User: How can a small protein grip a site that offers bare backbone along a strand edge, greasy side chains on a helix, and charged groups nearby? The target is a ribonuclease H1-like protein from Diachasma alloeum, and the binder is a 69-residue minibinder.

Target sequence: MEQKVNAFPHSGLEVTQGGRVNVYVDGSCSYNGCANAIAGIGIWFGDNHRWNTSKTLKEARVTNIVAETLAAIEAIKIYKEKDVPKLRIITHSQYLIDCVLQYMGKWKQNGWLNAKNRPIVNQELLKVLDPYMENTDVIFQHIPGHQRFYGNEQANRLAKIGSKIQKEGKGRQQRKSNKSTPITPTN

Starting binder: MKKYYYVMFAIKKEDKPPFLIIGKIKYDPKGKSEEEVKKEIHKKVKKEYMKEFGLTEEEIKFYKVELLN

Folding the sequences together gives this model.
Amino acid sequence: MEQKVNAFPHSGLEVTQGGRVNVYVDGSCSYNGCANAIAGIGIWFGDNHRWNTSKTLKEARVTNIVAETLAAIEAIKIYKEKDVPKLRIITHSQYLIDCVLQYMGKWKQNGWLNAKNRPIVNQELLKVLDPYMENTDVIFQHIPGHQRFYGNEQANRLAKIGSKIQKEGKGRQQRKSNKSTPITPTN
Amino acid sequence: MKKYYYVMFAIKKEDKPPFLIIGKIKYDPKGKSEEEVKKEIHKKVKKEYMKEFGLTEEEIKFYKVELLN
């Protein structure tokens, strides 16, 4: 029997020994850089989990980076709504990690300006993220983009469904039977 | 007065790719030097993460602590 570390098989959630719930997040954008680009987000808590989310974003000109950040924000909203005590957000997004890790504290102090005294491009989005971080027990894990992690592949699949790169039928229902089997990713 | 710090550890478990975890912690420096505060936060958070993630001393390596304010 193969077992993921700290998974709750009967609940479908992945949980650490300390009771921290894992969530994998990703964003996707079809026709990136085009006027008709469609972005989506994917949020994956576990195989067939009811909290798994695939959303199409309605905002114009959403980039991959913005979609990835919005996916993290949405995951935190779910964390708060469901009264999850502790959350780990697992992401490919180096941008999100850099913002949270190195830059937001500095930008908050200097009025959201870069080193050339110009406004930070995505400051409005990051300002939304900031208060969600204030009173939460949320940590981040960065996964390098070319490594194959099952949860990341599932979040990517959900994001691509949201951005219309993949067909809805593959990710619309929670009754999929691909439990505990590694699946070759499709990007 | 307590300040916010963030900490970053690298995790390497046998037969798995390494990854980073990043957390935010509220901590009172109590007028101590930056070096001493960094040491205290490092020890505190490392112990907490070792327990939470079921890690041995060798599986978790300190990467940095940084003041957020």
């Amino acid at each position: 029997m193969e077992q993921k570390v700290n998974a709750f098989p009967h609940s479908g959630l992945e949980v650490t020994q300390g009771g921290r719930v894992n969530v994998y997040v990703d964003g996707s954008c079809s026709y990136n850089g085009c006027a008709n680009a469609i972005a989506g987000i994917g949020i994956w808590f576990g195989d067939n989990h009811r909290w798994n989310t695939s959303k199409t974003l309605k905002e114009a000109r959403v980039t991959n980076i913005v979609a990835e950040t919005l996916a993290a924000i949405e995951a935190i909203k779910i964390y708060k709504e469901k009264d999850v005590p502790k959350l780990r957000i697992i992401t490919h997004s180096q941008y999100l990690i850099d913002c949270v890790l190195q830059y937001m504290g500095k930008w908050k102090q200097n009025g959201w300006l870069n080193a050339k005294n110009r406004p930070i491009v995505n400051q409005e989005l990051l300002k939304v993220l900031d208060p969600y971080m204030e009173n939460t027990d949320v940590i981040f894990q960065h996964i390098p983009g070319h490594q194959r992690f099952y949860g990341n592949e599932q979040a990517n699949r959900l994001a691509k469904i949201g951005s219309k790169i993949q067909k809805e039928g593959k990710g619309r229902q929670q009754r999929k039977s691909n439990k505990s089997t590694p699946i070759t990713p499709t990007n | 007065m307590k300040k916010y710090y963030y900490v970053m550890f690298a995790i390497k478990k046998e037969d798995k790719p390494p990854f980073l975890i990043i957390g935010k912690i509220k901590y009172d420096p109590k007028g101590k030097s930056e070096e001493e505060v960094k040491k205290e936060i490092h020890k505190k958070v490392k112990k907490e993460y070792m327990k939470e993630f079921g890690l041995t001393e060798e599986e978790i390596k300190f990467y940095k602590v940084e003041l957020l304010n």

Advisor: Each surface asks for different chemistry. The binder's second strand pairs with the backbone of the target's Phe140 and His142, its sheet covers the target's Ile97 and Leu101, and its helix ends near the target's Arg20. All structures and changes in binding here are predictions, not measurements. Each mutant is compared with its parent, the best design so far.

User: What happens with Phe19 to Tyr, Phe53 to Tyr and Glu66 to Leu in the binder?

Advisor: The mutant is predicted to bind worse. In the parent, Phe19 lies against the target's Gln141, helix residue Phe53 nestles among the target's Thr16, Arg88 and Ile139, and Glu66 has no lasting partner. The added hydroxyls may fit poorly, but the mutant cannot be placed reliably enough to tell.

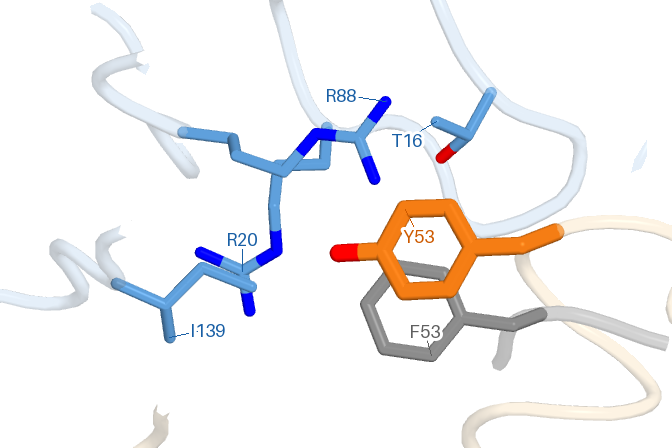
Phe53 to Tyr near the target's Thr16, Arg20, Arg88 and Ile139, with the old side chain gray, the new one orange and target residues blue. Here and below, any dashes link polar atoms that lie close in one sampled model; the text follows the consensus of the predictions, so the two can differ.

User: What about Tyr6 to Phe, in the first strand?

Advisor: Predicted affinity is essentially unchanged. The ring shifts from the target's Val100 and Leu101 to Met104, trading one nonpolar contact surface for another, so the hydroxyl seems dispensable. The starting design remains the parent.

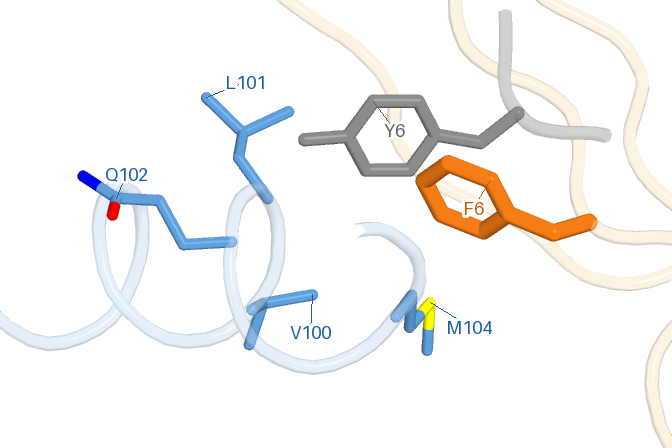
Tyr6 to Phe beside the target's Val100, Leu101, Gln102 and Met104.

User: And Tyr6 to Ile, Leu20 to Thr and Glu52 to Tyr?

Advisor: Predicted affinity decreases. The swaps remove a ring from the target's helix, alter a strand residue paired with its His142, and take away the charge that forms a salt bridge with its Arg20. With no dependable model of the complex, their effects cannot be separated.

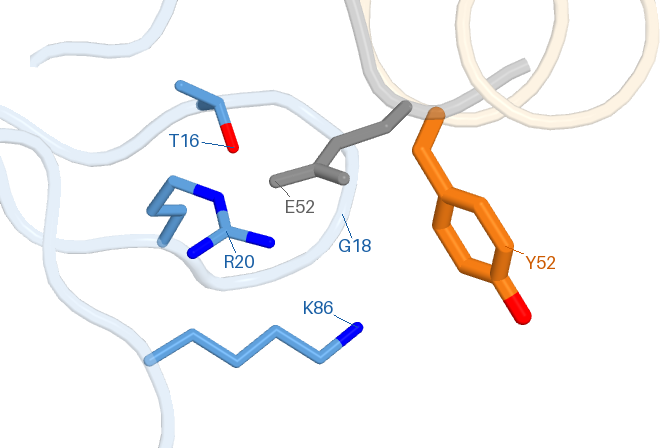
Glu52 to Tyr, overlaid on the parent's pose, near the target's Thr16, Gly18, Arg20 and Lys86.

User: What does Phe19 to Ser do, in the second strand?

Advisor: This mutant is predicted to bind much better and becomes the parent. Where the ring only leaned on the target's Gln141, serine hydrogen-bonds to it and also meets Ile143. The binder's Ile21 now reaches Gln141 too. Removing a bulky ring probably lets the strands settle together.

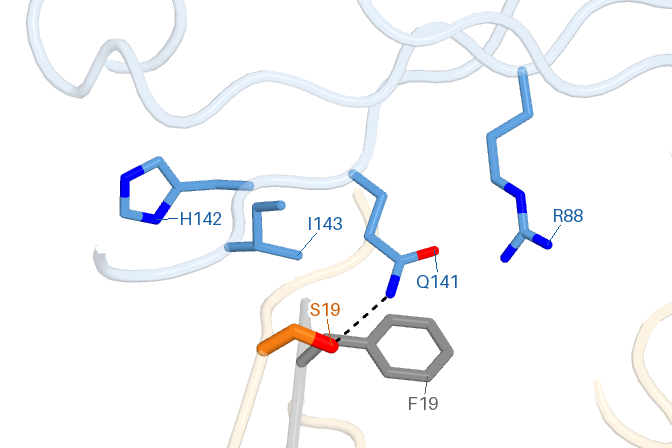
Phe19 to Ser among the target's Arg88, Gln141, His142 and Ile143.

User: How about Pro17 to Met, Ser19 to Leu and Leu68 to Gln?

Advisor: Predicted binding stays about level, and the parent is kept. Loop residue 17 moves from the target's Arg148 and Phe149 to Gln147. Leu19 loses serine's hydrogen bond, while Gln68 gains one to the backbone of the target's Val100. These may offset each other, or shedding the ring at 19 may matter more than serine's bond.

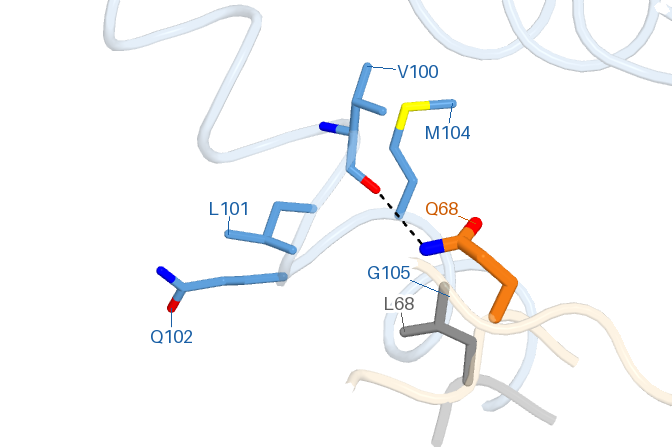
Leu68 to Gln near the target's Val100, Leu101, Gln102 and Gly105.

User: What about Glu52 to Gln, at the end of the helix?

Advisor: Predicted affinity decreases sharply, and no reliable binding pose emerges. Glu52 bonds through its backbone to the target's Gln17 and Gly18, and through its carboxylate to Arg20. Glutamine keeps the backbone and nearly the same shape, so the missing negative charge is the likely cause.

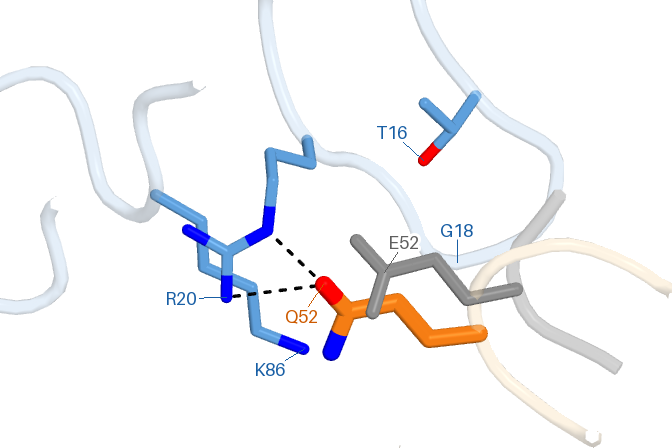
Glu52 to Gln beside the target's Thr16, Gly18, Arg20 and Lys86.

User: And Leu20 to Phe, Ile22 to Thr and Glu52 to Lys?

Advisor: The mutant is predicted to bind far worse, with its placement uncertain. Lys52 would put a positive charge by the target's Arg20. Thr22 offers less nonpolar surface to the target's Ile97 and Phe140, and Phe20 adds bulk to the paired strand. Charge reversal is a plausible cause, though it is not isolated.

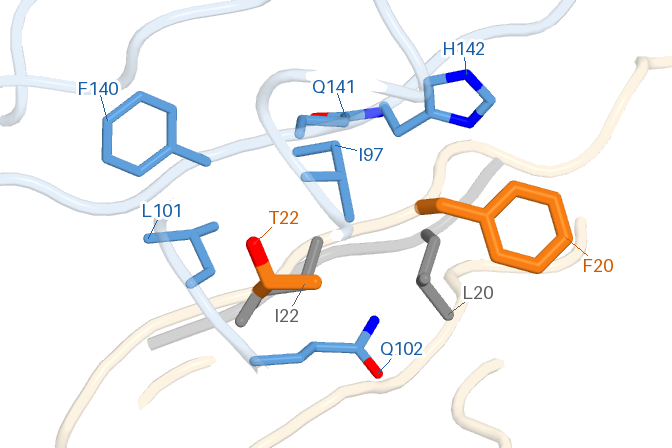
Ile22 to Thr and Leu20 to Phe, overlaid on the parent's pose, near the target's Ile97, Leu101, Phe140 and His142.

User: What comes of Ile22 to Val, Phe53 to Trp and Lys64 to Arg?

Advisor: A large decrease in predicted affinity, without a trustworthy pose. Valine may underfill the space by the target's Ile97, and tryptophan may crowd its Thr16, Arg88 and Ile139. Lys64, in the third strand, only grazes the target's Gln102, making that swap a less likely cause.

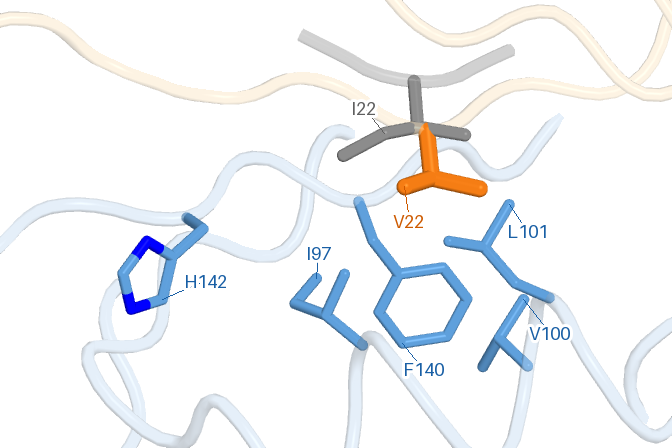
Ile22 to Val near the target's Ile97, Val100, Leu101 and Phe140.

User: What about Tyr6 to Phe, Ile22 to Asn and Glu52 to Asp?

Advisor: This one is predicted to bind much worse, and its position on the target is unresolved. Phe6 is neutral alone in the starting design, which points toward the other swaps. Asn22 brings a polar amide to the target's nonpolar Ile97 and Phe140, while Asp52 keeps the charge but shortens its reach.

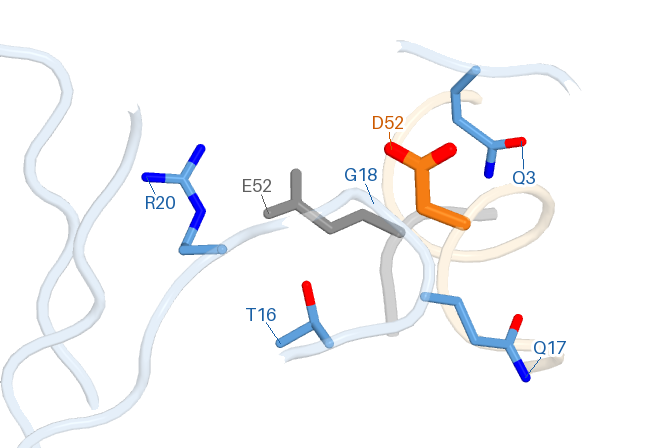
Glu52 to Asp, overlaid on the parent's pose, near the target's Thr16, Gln17, Gly18 and Arg20.

User: And Asp15 to Glu, Pro17 to Arg and Phe53 to His?

Advisor: Predicted affinity decreases steeply, and the complex cannot be modelled with confidence. The parent's Asp15 and Pro17 lie by the target's Arg148, which Arg17 might repel. His53 offers the target's Ile139 a smaller, more polar ring. Either could contribute.

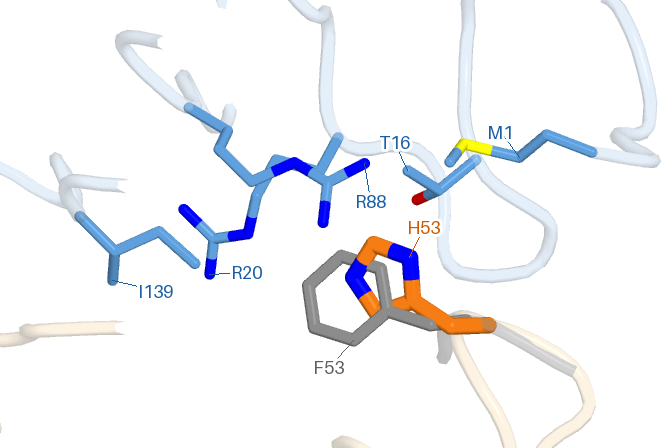
Phe53 to His among the target's Thr16, Arg20, Arg88 and Ile139.

User: How do Pro17 to Leu, Gly23 to Lys and Lys51 to His fare?

Advisor: Together they are predicted to bind far worse, with no convincing pose. Proline's rigidity may shape the loop that meets the target's Arg148 and Phe149, and lysine may not fit where Gly23 skims the target's Ile139. Lys51 only brushes the target's Gln17. These contacts do not settle the cause.

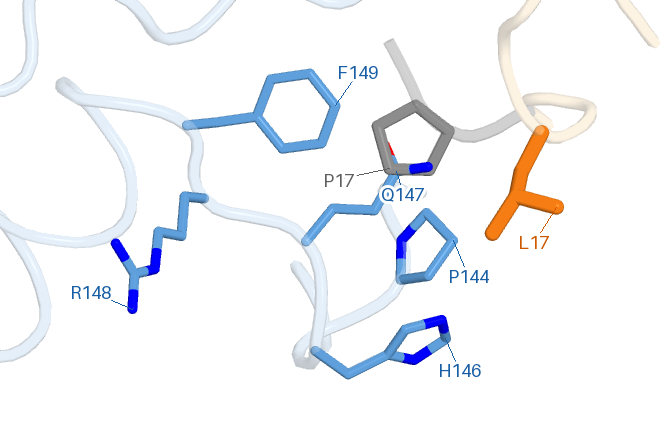
Pro17 to Leu near the target's His146, Gln147, Arg148 and Phe149.

User: What about Ile22 to Tyr, Lys24 to Arg and Glu52 to Asp?

Advisor: Predicted affinity increases, and all three swaps pass into the new parent. Tyr22 keeps the contact with the target's Ile97 and the backbone pairing with Phe140. Arg24 lies along the target's Leu101 and hydrogen-bonds to the backbone of Met133, which lysine hardly reached. Asp52 retains the Arg20 salt bridge and adds hydrogen bonding to the target's Thr16. Elsewhere, the binder's Tyr6 gains a bond to the target's Gln102, while Ser19 loses its bond to Gln141.

No single swap earns the credit. Still, aspartate can evidently work at 52, which casts suspicion on Asn22 in the earlier Asp52 mutant.

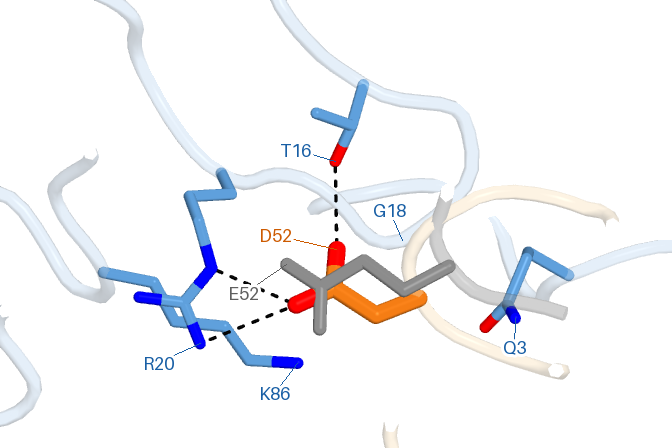
Glu52 to Asp beside the target's Thr16, Gly18, Arg20 and Lys86.

User: And from there, Tyr6 to Lys, Lys51 to Ser and Asp52 to Glu?

Advisor: The mutant is predicted to bind much worse. Lys6 still meets the target's Leu101 and bonds to Gln102, but has no ring to cover them. Glu52 keeps the salt bridge yet loses the side-chain bond to the target's Thr16, and position 51 stays peripheral. The binder's Tyr49 also leaves the target's Ile139. Several losses may add up.

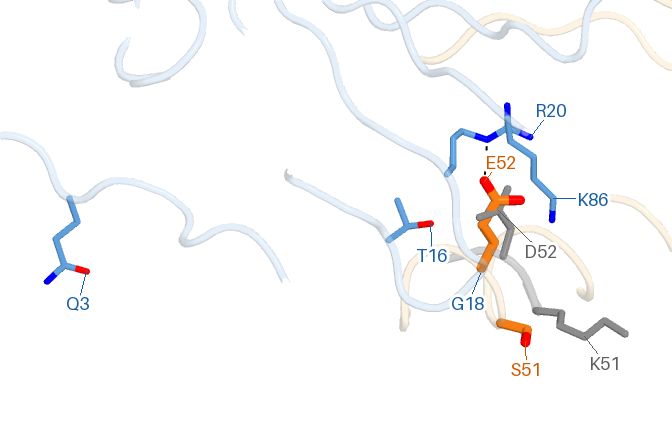
Asp52 to Glu and Lys51 to Ser near the target's Thr16, Gly18, Arg20 and Lys86.

User: What about Tyr6 to Phe, Ala10 to Lys and Leu20 to Asn?

Advisor: There is little change in predicted affinity, so the parent stands. Phe6 gives up the hydrogen bond but still covers the target's Leu101 and Gln102. Position 10 has no steady partner either way. Asn20 keeps the pairing with the target's His142, which needs only backbone atoms and probably explains the tolerance.

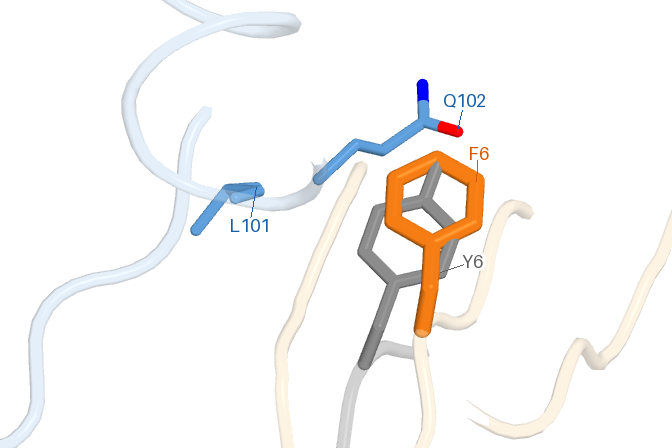
Tyr6 to Phe beside the target's Leu101 and Gln102.

User: And Tyr6 to Ile by itself?

Advisor: Predicted affinity decreases greatly. Isoleucine reaches the target's Leu101 but loses Gln102 altogether, and a new salt bridge from the binder's Arg24 to the target's Asp130 does not compensate. Since phenylalanine is tolerated, the broad, flat ring seems to matter more than the hydroxyl or greasiness alone.

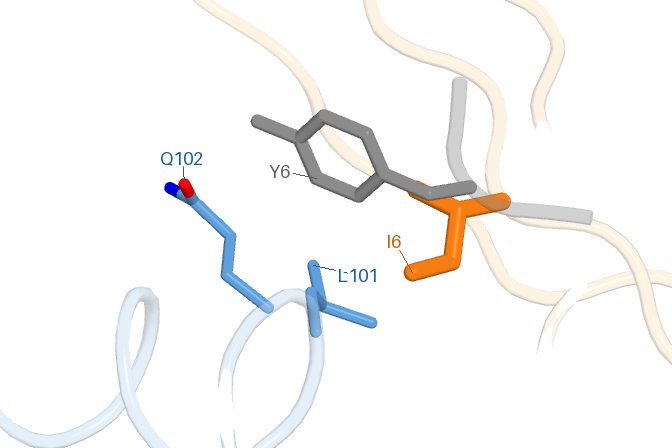
Tyr6 to Ile beside the target's Leu101 and Gln102.

User: What happens with Tyr6 to Phe, Glu48 to Tyr and Leu68 to Val?

Advisor: This mutant is predicted to bind better and takes over as parent. Phe6 stays over the target's Leu101 and Gln102. On the helix, Glu48 had no steady partner, whereas Tyr48 hydrogen-bonds to the target's Asp137, an acid that glutamate would tend to repel. Val68 makes lighter contact than leucine did, but neighboring Asn69 now meets the target's Gly105 and bonds to Gln109. Asp52 adds a salt bridge to the target's Lys86. Given Phe6's earlier neutrality, the gain probably comes from 48, 68 or both.

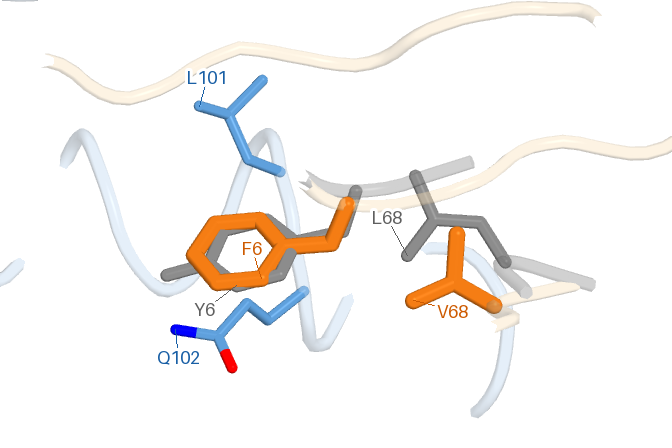
Tyr6 to Phe and Leu68 to Val near the target's Leu101 and Gln102.

User: How about Tyr4 to Lys, Gly23 to Ala and Glu66 to Lys?

Advisor: Predicted binding is about the same, so these are not carried forward. Lys4 forms a salt bridge with the target's Glu134, Ala23 rests on its Ile139, and Lys66 bonds to its Gln102. The new contacts do not explain the flat result, though exposed polar pairs often gain little over contact with water.

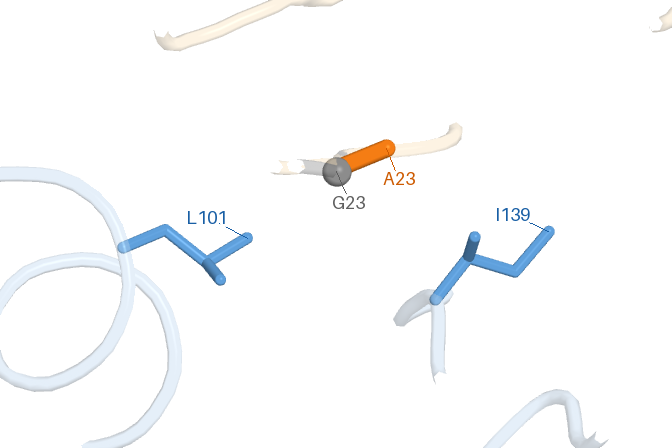
Gly23 to Ala near the target's Leu101 and Ile139.

User: And Phe6 to Lys, Leu20 to Ile and Tyr49 to Phe?

Advisor: The mutant is predicted to bind worse. Ile20 and Phe49 preserve the contacts with the target's His142 and Ile139. Lys6 bonds to the target's Gln102 but removes the ring, and the binder loses contacts elsewhere with the target's Phe140, Lys86 and Gly105. That fits a preference for an aromatic at 6, without isolating it.

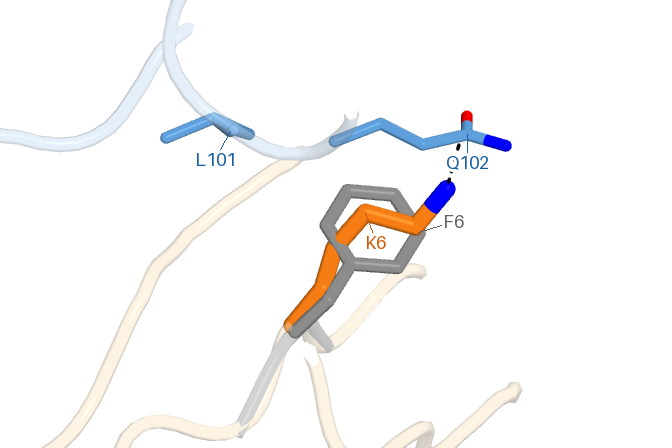
Phe6 to Lys beside the target's Leu101 and Gln102.

User: Which design comes out best overall?

Advisor: The one carrying Phe6, Ser19, Tyr22, Arg24, Tyr48, Asp52 and Val68. It is predicted to bind far better than the starting design, with a confidently modelled interface.

Its sequence: MKKYYFVMFAIKKEDKPPSLIYGRIKYDPKGKSEEEVKKEIHKKVKKYYMKDFGLTEEEIKFYKVELVN

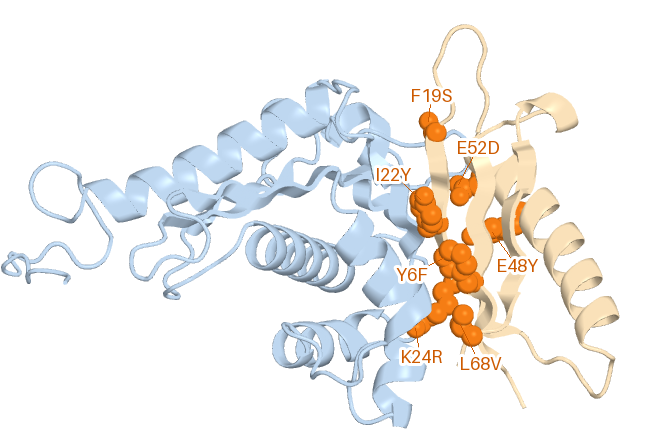
The final complex, with the target pale blue, the binder pale orange and side chains that differ from the start as orange spheres.

User: So what does this target want from a binder?

Advisor: The predictions favor a strand whose positions 20 and 22 pair with the backbone of the target's His142 and Phe140. Position 20 appears flexible about its side chain, while 22 suits a sizeable one, tyrosine or isoleucine, against the target's Ile97. Single swaps give the clearest guidance: serine over phenylalanine at 19, an aromatic ring at 6 over the target's Leu101 and Gln102, and an acid at 52 facing its Arg20. Aspartate at 52, Arg24, Tyr48 and Val68 have support only in combination.

The predictions argue against neutralizing 52 or removing the ring at 6. More tentatively, since these swaps come in groups, they disfavor smaller residues at 22, lysine at 23, and replacing Phe53 where it meets the target's Thr16, Arg88 and Ile139.